# Refining a helical minibinder against RuvC

The surface this binder covers is mostly helical, with a short loop at one edge. Aliphatic and aromatic side chains make up much of it, interspersed with glycine, alanine and a few polar or positively charged residues. It belongs to the crossover junction endodeoxyribonuclease RuvC from Candidatus Harrisonbacteria, a member of the enzyme family that cuts Holliday junctions in DNA.

Target sequence: MKILGVDPGSTLIGYGLIDQDKNDNLKELDHGLITIKATTLPEKILLLSFKFQELLDKTKPEYVGIETLFFAKNKKTAFEVAHARGVLLYLLLKNQIPFKEITPNEVKVSVTSYGNADKDQVATMVKKILHLEELKGDDNTSDALAVAIAVSSLIKYEKIKKT

Starting binder, 84 residues: MNKELKKLIKAVKKAIKELEKIIKENSKNFSPEQSERLDELEFKLQSLFAMAFFAEVAGDAAALEKLNRIYQKLLRQIEEALAQ

The predicted pose of the binder on its target:
Amino acid sequence: MKILGVDPGSTLIGYGLIDQDKNDNLKELDHGLITIKATTLPEKILLLSFKFQELLDKTKPEYVGIETLFFAKNKKTAFEVAHARGVLLYLLLKNQIPFKEITPNEVKVSVTSYGNADKDQVATMVKKILHLEELKGDDNTSDALAVAIAVSSLIKYEKIKKT
Amino acid sequence: MNKELKKLIKAVKKAIKELEKIIKENSKNFSPEQSERLDELEFKLQSLFAMAFFAEVAGDAAALEKLNRIYQKLLRQIEEALAQ
């Protein structure tokens, strides 16, 4: 199963693509960044929509995880992230791709088993779980791969629950 | 055409303004847990605003029913959080 993790920011969106086999082994397939250079909200929405749709067409994920941000010190920045996230969610609904919204704490617990893990601990476990010798890119790509790993665990839990 | 999507956008904007007013006027009376929940719900309303805005710009009238269901769910969750 191909799972795409997304770490949405206002101008920079991290993504990580993993494969989960029948034995629950995880393999990294791709990771990267979507950079949005726009001056107005309508332009940002439009450019993000094109770039994210292009990513969905390229990666063809069967499930998507999106990190939820609850604690922003600046309301303007928080709302810009919320607006970008809305574009991503709309496209997932339109493409009929199932998705899971994930808190930062759920990501940390799923990847490290510890809710108070720091970013270096999360990045280290991402490399171990995905058998990566190094992780290229910034914190956003590491966080996006961590989201994908967390979703793989949550999908398994939800399938075990009654239908 | 997109009259119903424009109505939804307007309703979501109004809900955001009403929630911001409630939070501002009652912030000292909310528990830390209520405050966190209400901030989360405001963030989700902002995401819904962008979803509805993009659906309207894209002329996606078929999205209306699903977006309205999300809106009604958020309104119920806000009412529940305020009742705590």
């Amino acid at each position: 199963m191909k799972i795409l993790g997304v770490d949405p920011g206002s101008t920079l969106i991290g993504y990580g693509l993993i494969d989960q086999d029948k034995n629950d082994n995880l393999k990294e397939l791709d990771h990267g960044l979507i950079t949005i250079k726009a001056t107005t909200l309508p332009e940002k929405i439009l450019l993000l929509s094109f770039k994210f749709q292009e990513l969905l067409d390229k990666t063809k994920p069967e499930y998507v995880g999106i990190e939820t941000l609850f604690f922003a010190k600046n309301k303007k920045t928080a709302f810009e992230v919320a607006h970008a996230r809305g574009v991503l969610l709309y496209l997932l609904l339109k493409n009929q791709i199932p998705f899971k919204e994930i808190t930062p704490n759920e990501v940390k617990v799923s990847v490290t088993s510890y809710g108070n893990a720091d970013k270096d601990q999360v990045a280290t476990m991402v490399k171990k779980i995905l058998h990566l010798e190094e992780l290229k890119g910034d914190d956003n790509t590491s966080d996006a791969l961590a989201v994908a790993i967390a979703v793989s665990s949550l999908i398994k839990y939800e399938k075990i629950k009654k239908t | 055409m997109n009259k119903e999507l424009k109505k939804l956008i307007k309703a979501v904007k109004k809900a955001i303004k009403e929630l911001e007013k409630i939070i501002k006027e009652n912030s000292k009376n909310f528990s830390p847990e209520q405050s966190e929940r209400l901030d989360e719900l405001e963030f989700k309303l902002q995401s819904l605003f962008a979803m509805a805005f993009f659906a309207e710009v894209a002329g996606d009238a078929a999205a209306l029913e699903k977006l309205n269901r999300i809106y009604q769910k958020l309104l119920r969750q806000i009412e529940e959080a305020l009742a705590q």

The binder meets the target mainly through its second helix, with further contacts from the following loop and third helix. All structures and binding effects described here are computed, not measured. Each round mutates the current lead, the best design so far, and is compared with it.

## Round 1: F43V

F43V is predicted to be deleterious. The binder's phenylalanine lies against target L69, A78, V81, A82 and R85, whereas valine reaches only L69. The short, branched side chain probably leaves this largely nonpolar patch underfilled. The starting design remains the current lead.

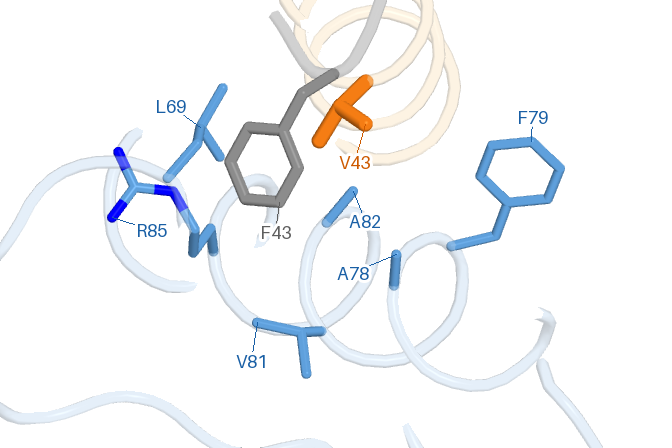
F43V near target L69, A78, F79, V81, A82 and R85, with the old side chain gray, the new one orange and target residues blue. The close-ups each come from a single predicted structure, whose polar contacts are dashed; the text goes by what most predictions agree on, which may be fewer bonds.

## Round 2: E42D/F53P

With E42D/F53P, computed binding goes down sharply. In the current lead, E42 forms a salt bridge with target K75 and rests on F79, while binder F53 touches target I45. The variant cannot be placed reliably on the target. Aspartate keeps the charge but shortens its reach, and proline tends to disrupt a helix, so either could be responsible. Both are dropped.

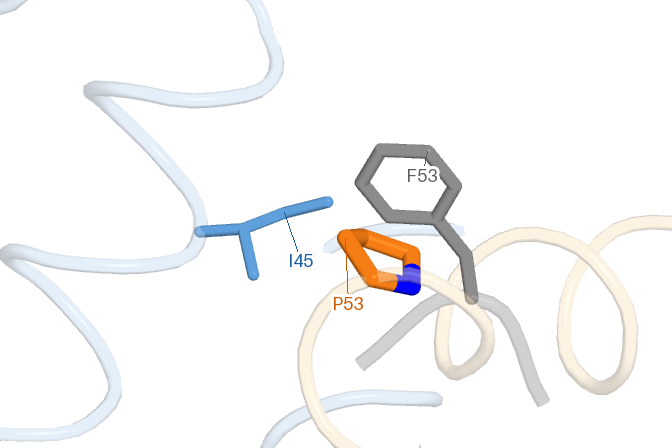
F53P beside target I45, with the variant laid onto the earlier design's pose.

## Round 3: E42A

The E42A variant scores below the current lead. Alanine makes no lasting contact with the target, giving up both the salt bridge to K75 and the packing against F79. Glutamate seems to contribute through its charged tip and the carbon chain behind it, and it stays.

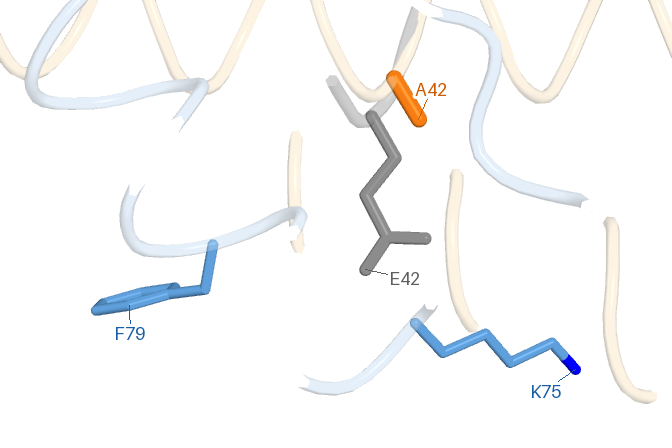
E42A with target K75 and F79.

## Round 4: F49I

Predicted affinity is lower for F49I, which is set aside. Binder F49 only grazes target H83, and isoleucine has no persistent partner on the target, although neighboring binder A50 gains a contact with target G86. These small shifts do not readily explain the loss.

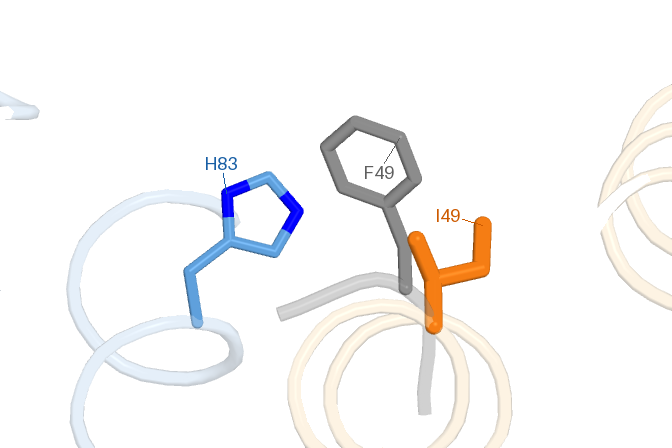
F49I next to target H83.

## Round 5: Q46W/M51F

Q46W/M51F is expected to be a much weaker binder. In the current lead, Q46 lies on target F79 and hydrogen-bonds to H83, and binder M51 fits against target G86, L89 and Y90. With both replaced by bulky rings, no dependable binding arrangement emerges. Crowding is plausible, but cannot be assigned to either site. Neither mutation is kept.

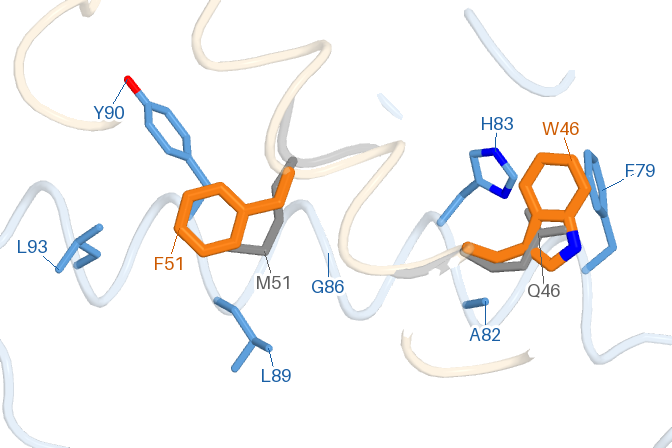
M51F and Q46W among target F79, A82, H83, G86, L89, Y90 and L93.

## Round 6: Q46M

Computed binding goes down with Q46M. Methionine still touches target F79 and adds A82, but loses the hydrogen bond to H83. Elsewhere, binder E42 slips off target F79, and binder F54 exchanges target S49 for V87. The added nonpolar contact apparently fails to compensate for the missing polar amide, so glutamine is retained.

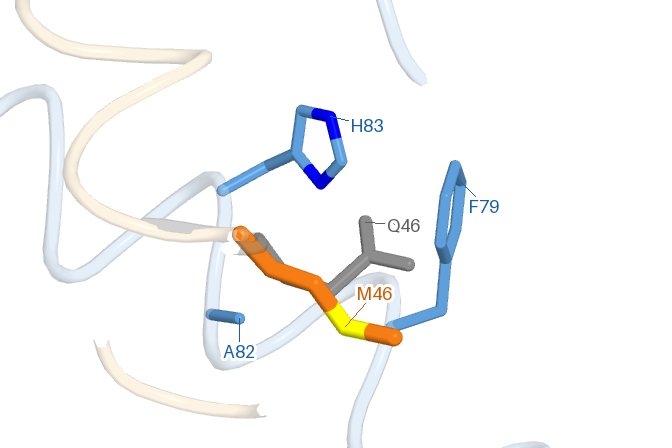
Q46M with target F79, A82 and H83.

## Round 7: F53W/A58E

F53W/A58E scores above the current lead. The larger tryptophan ring keeps phenylalanine's contact with target I45 and extends to P42. At binder position 58, an alanine that just brushes target Y90 becomes a glutamate forming a salt bridge with K94. Broader packing and a new charge pair could both help, though their separate contributions are unknown. This variant becomes the current lead.

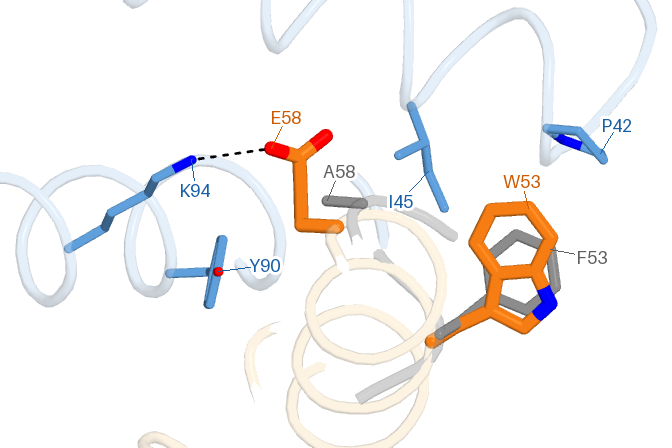
F53W and A58E with target P42, I45, Y90 and K94.

## Round 8: A55L

A55L is predicted to be strongly deleterious and is discarded. Binder A55 sits against the ring of target Y90, and with leucine there the model finds no convincing placement for the binder. The likely reason is space: where a methyl group already reaches the target, a larger side chain may push the helices apart.

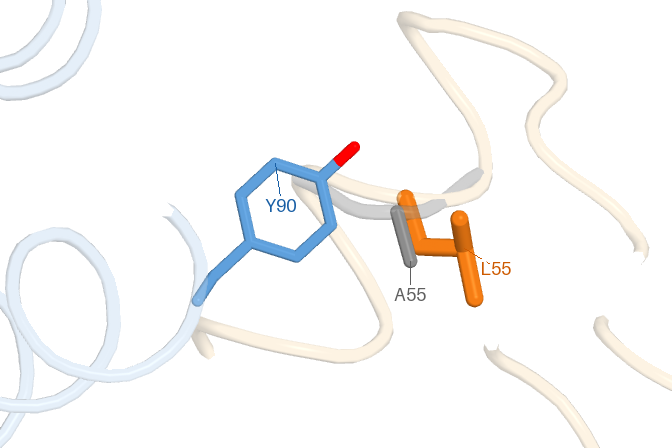
A55L beside target Y90.

## Round 9: F43Y/A50I

Predicted affinity is higher with F43Y/A50I. Tyrosine keeps the binder's contacts with target L69, V81, A82 and R85, losing the one with A78. Binder A50 touches only target H83, whereas isoleucine also reaches I45 and G86. Glycine has no side chain and may leave a hollow that isoleucine fills, but the pairing prevents crediting either mutation alone. Both pass into the current lead.

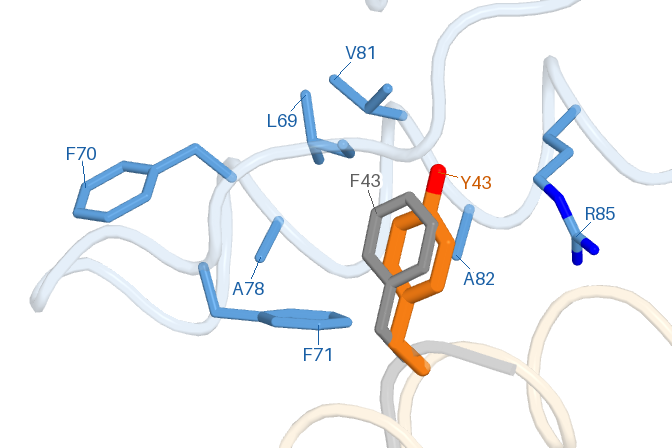
F43Y with target L69, F70, F71, A78, V81, A82 and R85.

## Round 10: Y43W/I50A

The Y43W/I50A variant is expected to be a weaker binder. Tryptophan retains tyrosine's partners, adds target T68 and A78, and hydrogen-bonds to the A78 backbone. Meanwhile, alanine at binder position 50 gives up target I45 and G86, keeping only H83. That lost packing may outweigh the gains, or the larger ring may carry its own cost. Extra contacts at one site do not guarantee a better design, and the current lead stands.

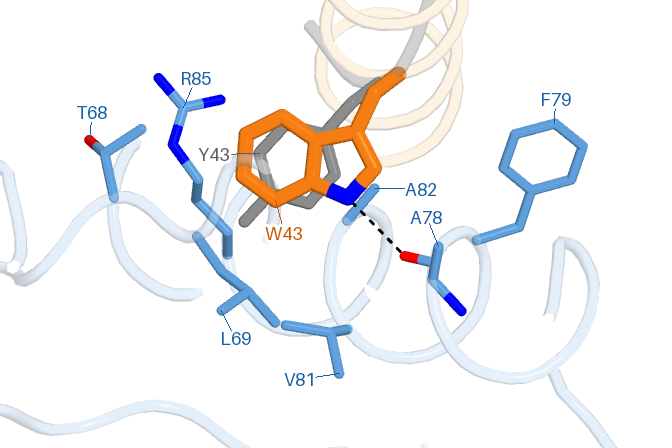
Y43W with target T68, L69, A78, F79, V81, A82 and R85.

## Round 11: Q46M/I50Q

Q46M/I50Q scores far below the current lead and is rejected. It replaces the binder's hydrogen-bond partner for target H83 and puts a polar amide where isoleucine meets target I45, H83 and G86. The variant's position on the target is too uncertain to read new contacts. Q46M alone has a milder effect in round 6, suggesting that I50Q adds to the damage, although the backgrounds differ.

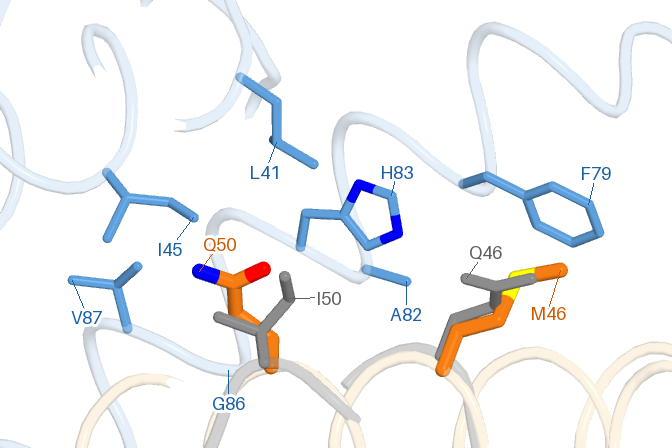
I50Q and Q46M near target L41, I45, F79, A82, H83, G86 and V87, with the variant laid onto the earlier design's pose.

## Round 12: I23Y

I23Y is predicted to be roughly neutral. This position lies in the binder's first helix, and neither isoleucine nor tyrosine makes sustained contact with the target, which fits the lack of effect. The current lead keeps I23.

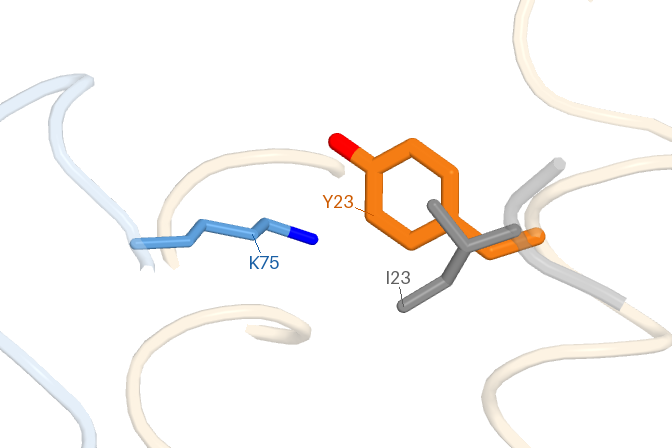
I23Y shown with target K75.

## Round 13: I50Y/A55R

Computed binding goes down steeply for I50Y/A55R, and neither mutation is adopted. Tyrosine replaces the compact isoleucine facing target I45, H83 and G86, while arginine replaces the alanine against target Y90. No trustworthy complex is obtained. Given the result with A55L, crowding at binder position 55 could be enough, leaving the effect of I50Y unresolved.

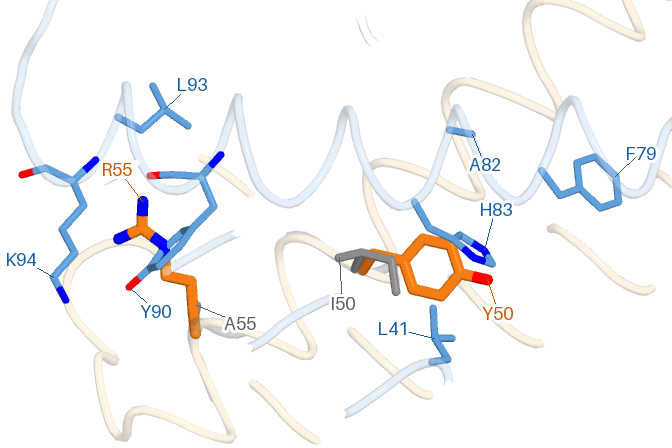
I50Y and A55R near target L41, F79, A82, H83, Y90, L93 and K94, with the variant laid onto the earlier design's pose.

## Round 14: Q46L/F54I

Q46L/F54I has lower predicted affinity than the current lead. Like methionine, leucine at binder position 46 touches target F79 and A82 but cannot hydrogen-bond to H83. Binder F54 at this stage contacts target S49, V87, Y90 and L91; isoleucine keeps V87 and Y90 and trades the others for I45. Binder S47 also gains packing against target R85. The missing hydrogen bond echoes round 6, but F54I may contribute too. Both are dropped.

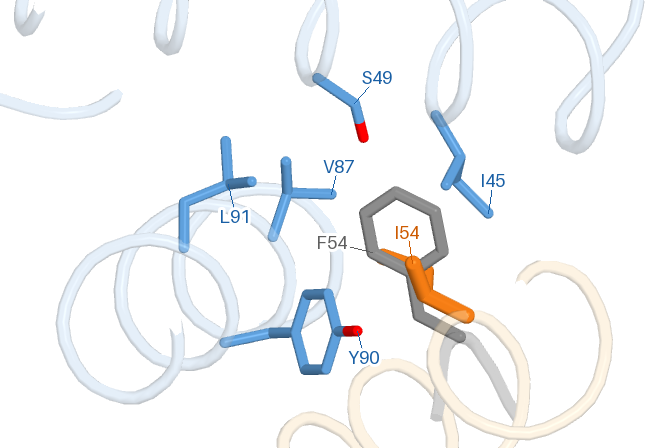
F54I with target I45, S49, V87, Y90 and L91.

## Round 15: M51I

M51I is expected to be a far weaker binder. Isoleucine touches the same target residues as methionine, G86, L89 and Y90, so the contacts do not explain the drop. Perhaps a side chain that branches beside the backbone fits less comfortably than a slender, flexible one. Methionine stays.

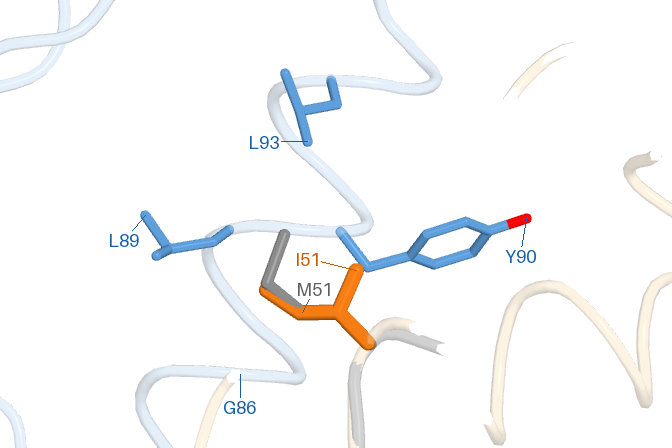
M51I with target G86, L89, Y90 and L93.

## Round 16: F54L

F54L is predicted to be beneficial and joins the current lead. Leucine keeps target V87 and Y90, releases S49 and L91, and picks up I45. Nearby, binder W53 now reaches target L46, and binder E58 gains a hydrogen bond to target Y90. The smaller side chain may let its neighbors settle closer. Isoleucine has the same partners in round 14, but its pairing with Q46L prevents a direct comparison.

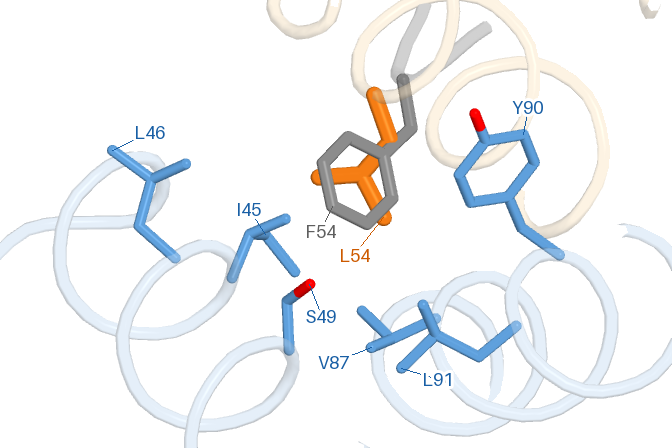
F54L with target I45, L46, S49, V87, Y90 and L91.

## The resulting design

The best design overall carries F43Y/A50I/F53W/F54L/A58E. It scores far above the starting binder, and its interface is predicted with confidence.

Final sequence: MNKELKKLIKAVKKAIKELEKIIKENSKNFSPEQSERLDELEYKLQSLFIMAWLAEVEGDAAALEKLNRIYQKLLRQIEEALAQ

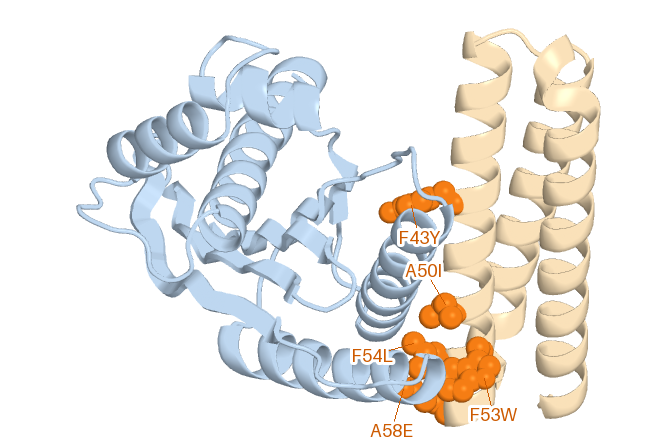
The whole final complex, with the target pale blue, the binder pale orange and side chains that differ from the start as orange spheres.

## What this target wants from a binder

The predictions favor a helix with a closely fitted nonpolar center. That means isoleucine at binder position 50 over target I45, H83, G86 and V87, methionine at 51 against G86, L89 and Y90, and leucine at 54 against I45, V87 and Y90. Binder position 55, also facing target Y90, appears to need a side chain as small as alanine.

Aromatic rings flank this center. Binder Y43 covers the patch around target L69, V81 and R85, and in the final model hydrogen-bonds to the L69 backbone. Binder W53 spans target P42, I45 and L46. Like I50 and E58, these residues arrive in paired mutations, so their individual benefit is inferred.

The favored polar residues have specific partners: binder E42 with target K75, binder Q46 with target H83, and binder E58 with target K94 and Y90. Binder S47 hydrogen-bonds to target R85 and the A82 backbone, and binder D60 to target Y90, though neither is tested by mutation.

The predictions argue against shrinking binder position 43 to valine, removing the glutamate at 42, making 46 nonpolar, placing isoleucine at 49 or 51, or enlarging 55. Proline within the binding helix, a bulky ring at 51, and glutamine or tyrosine at 50 also warrant caution, although each appears only alongside another mutation.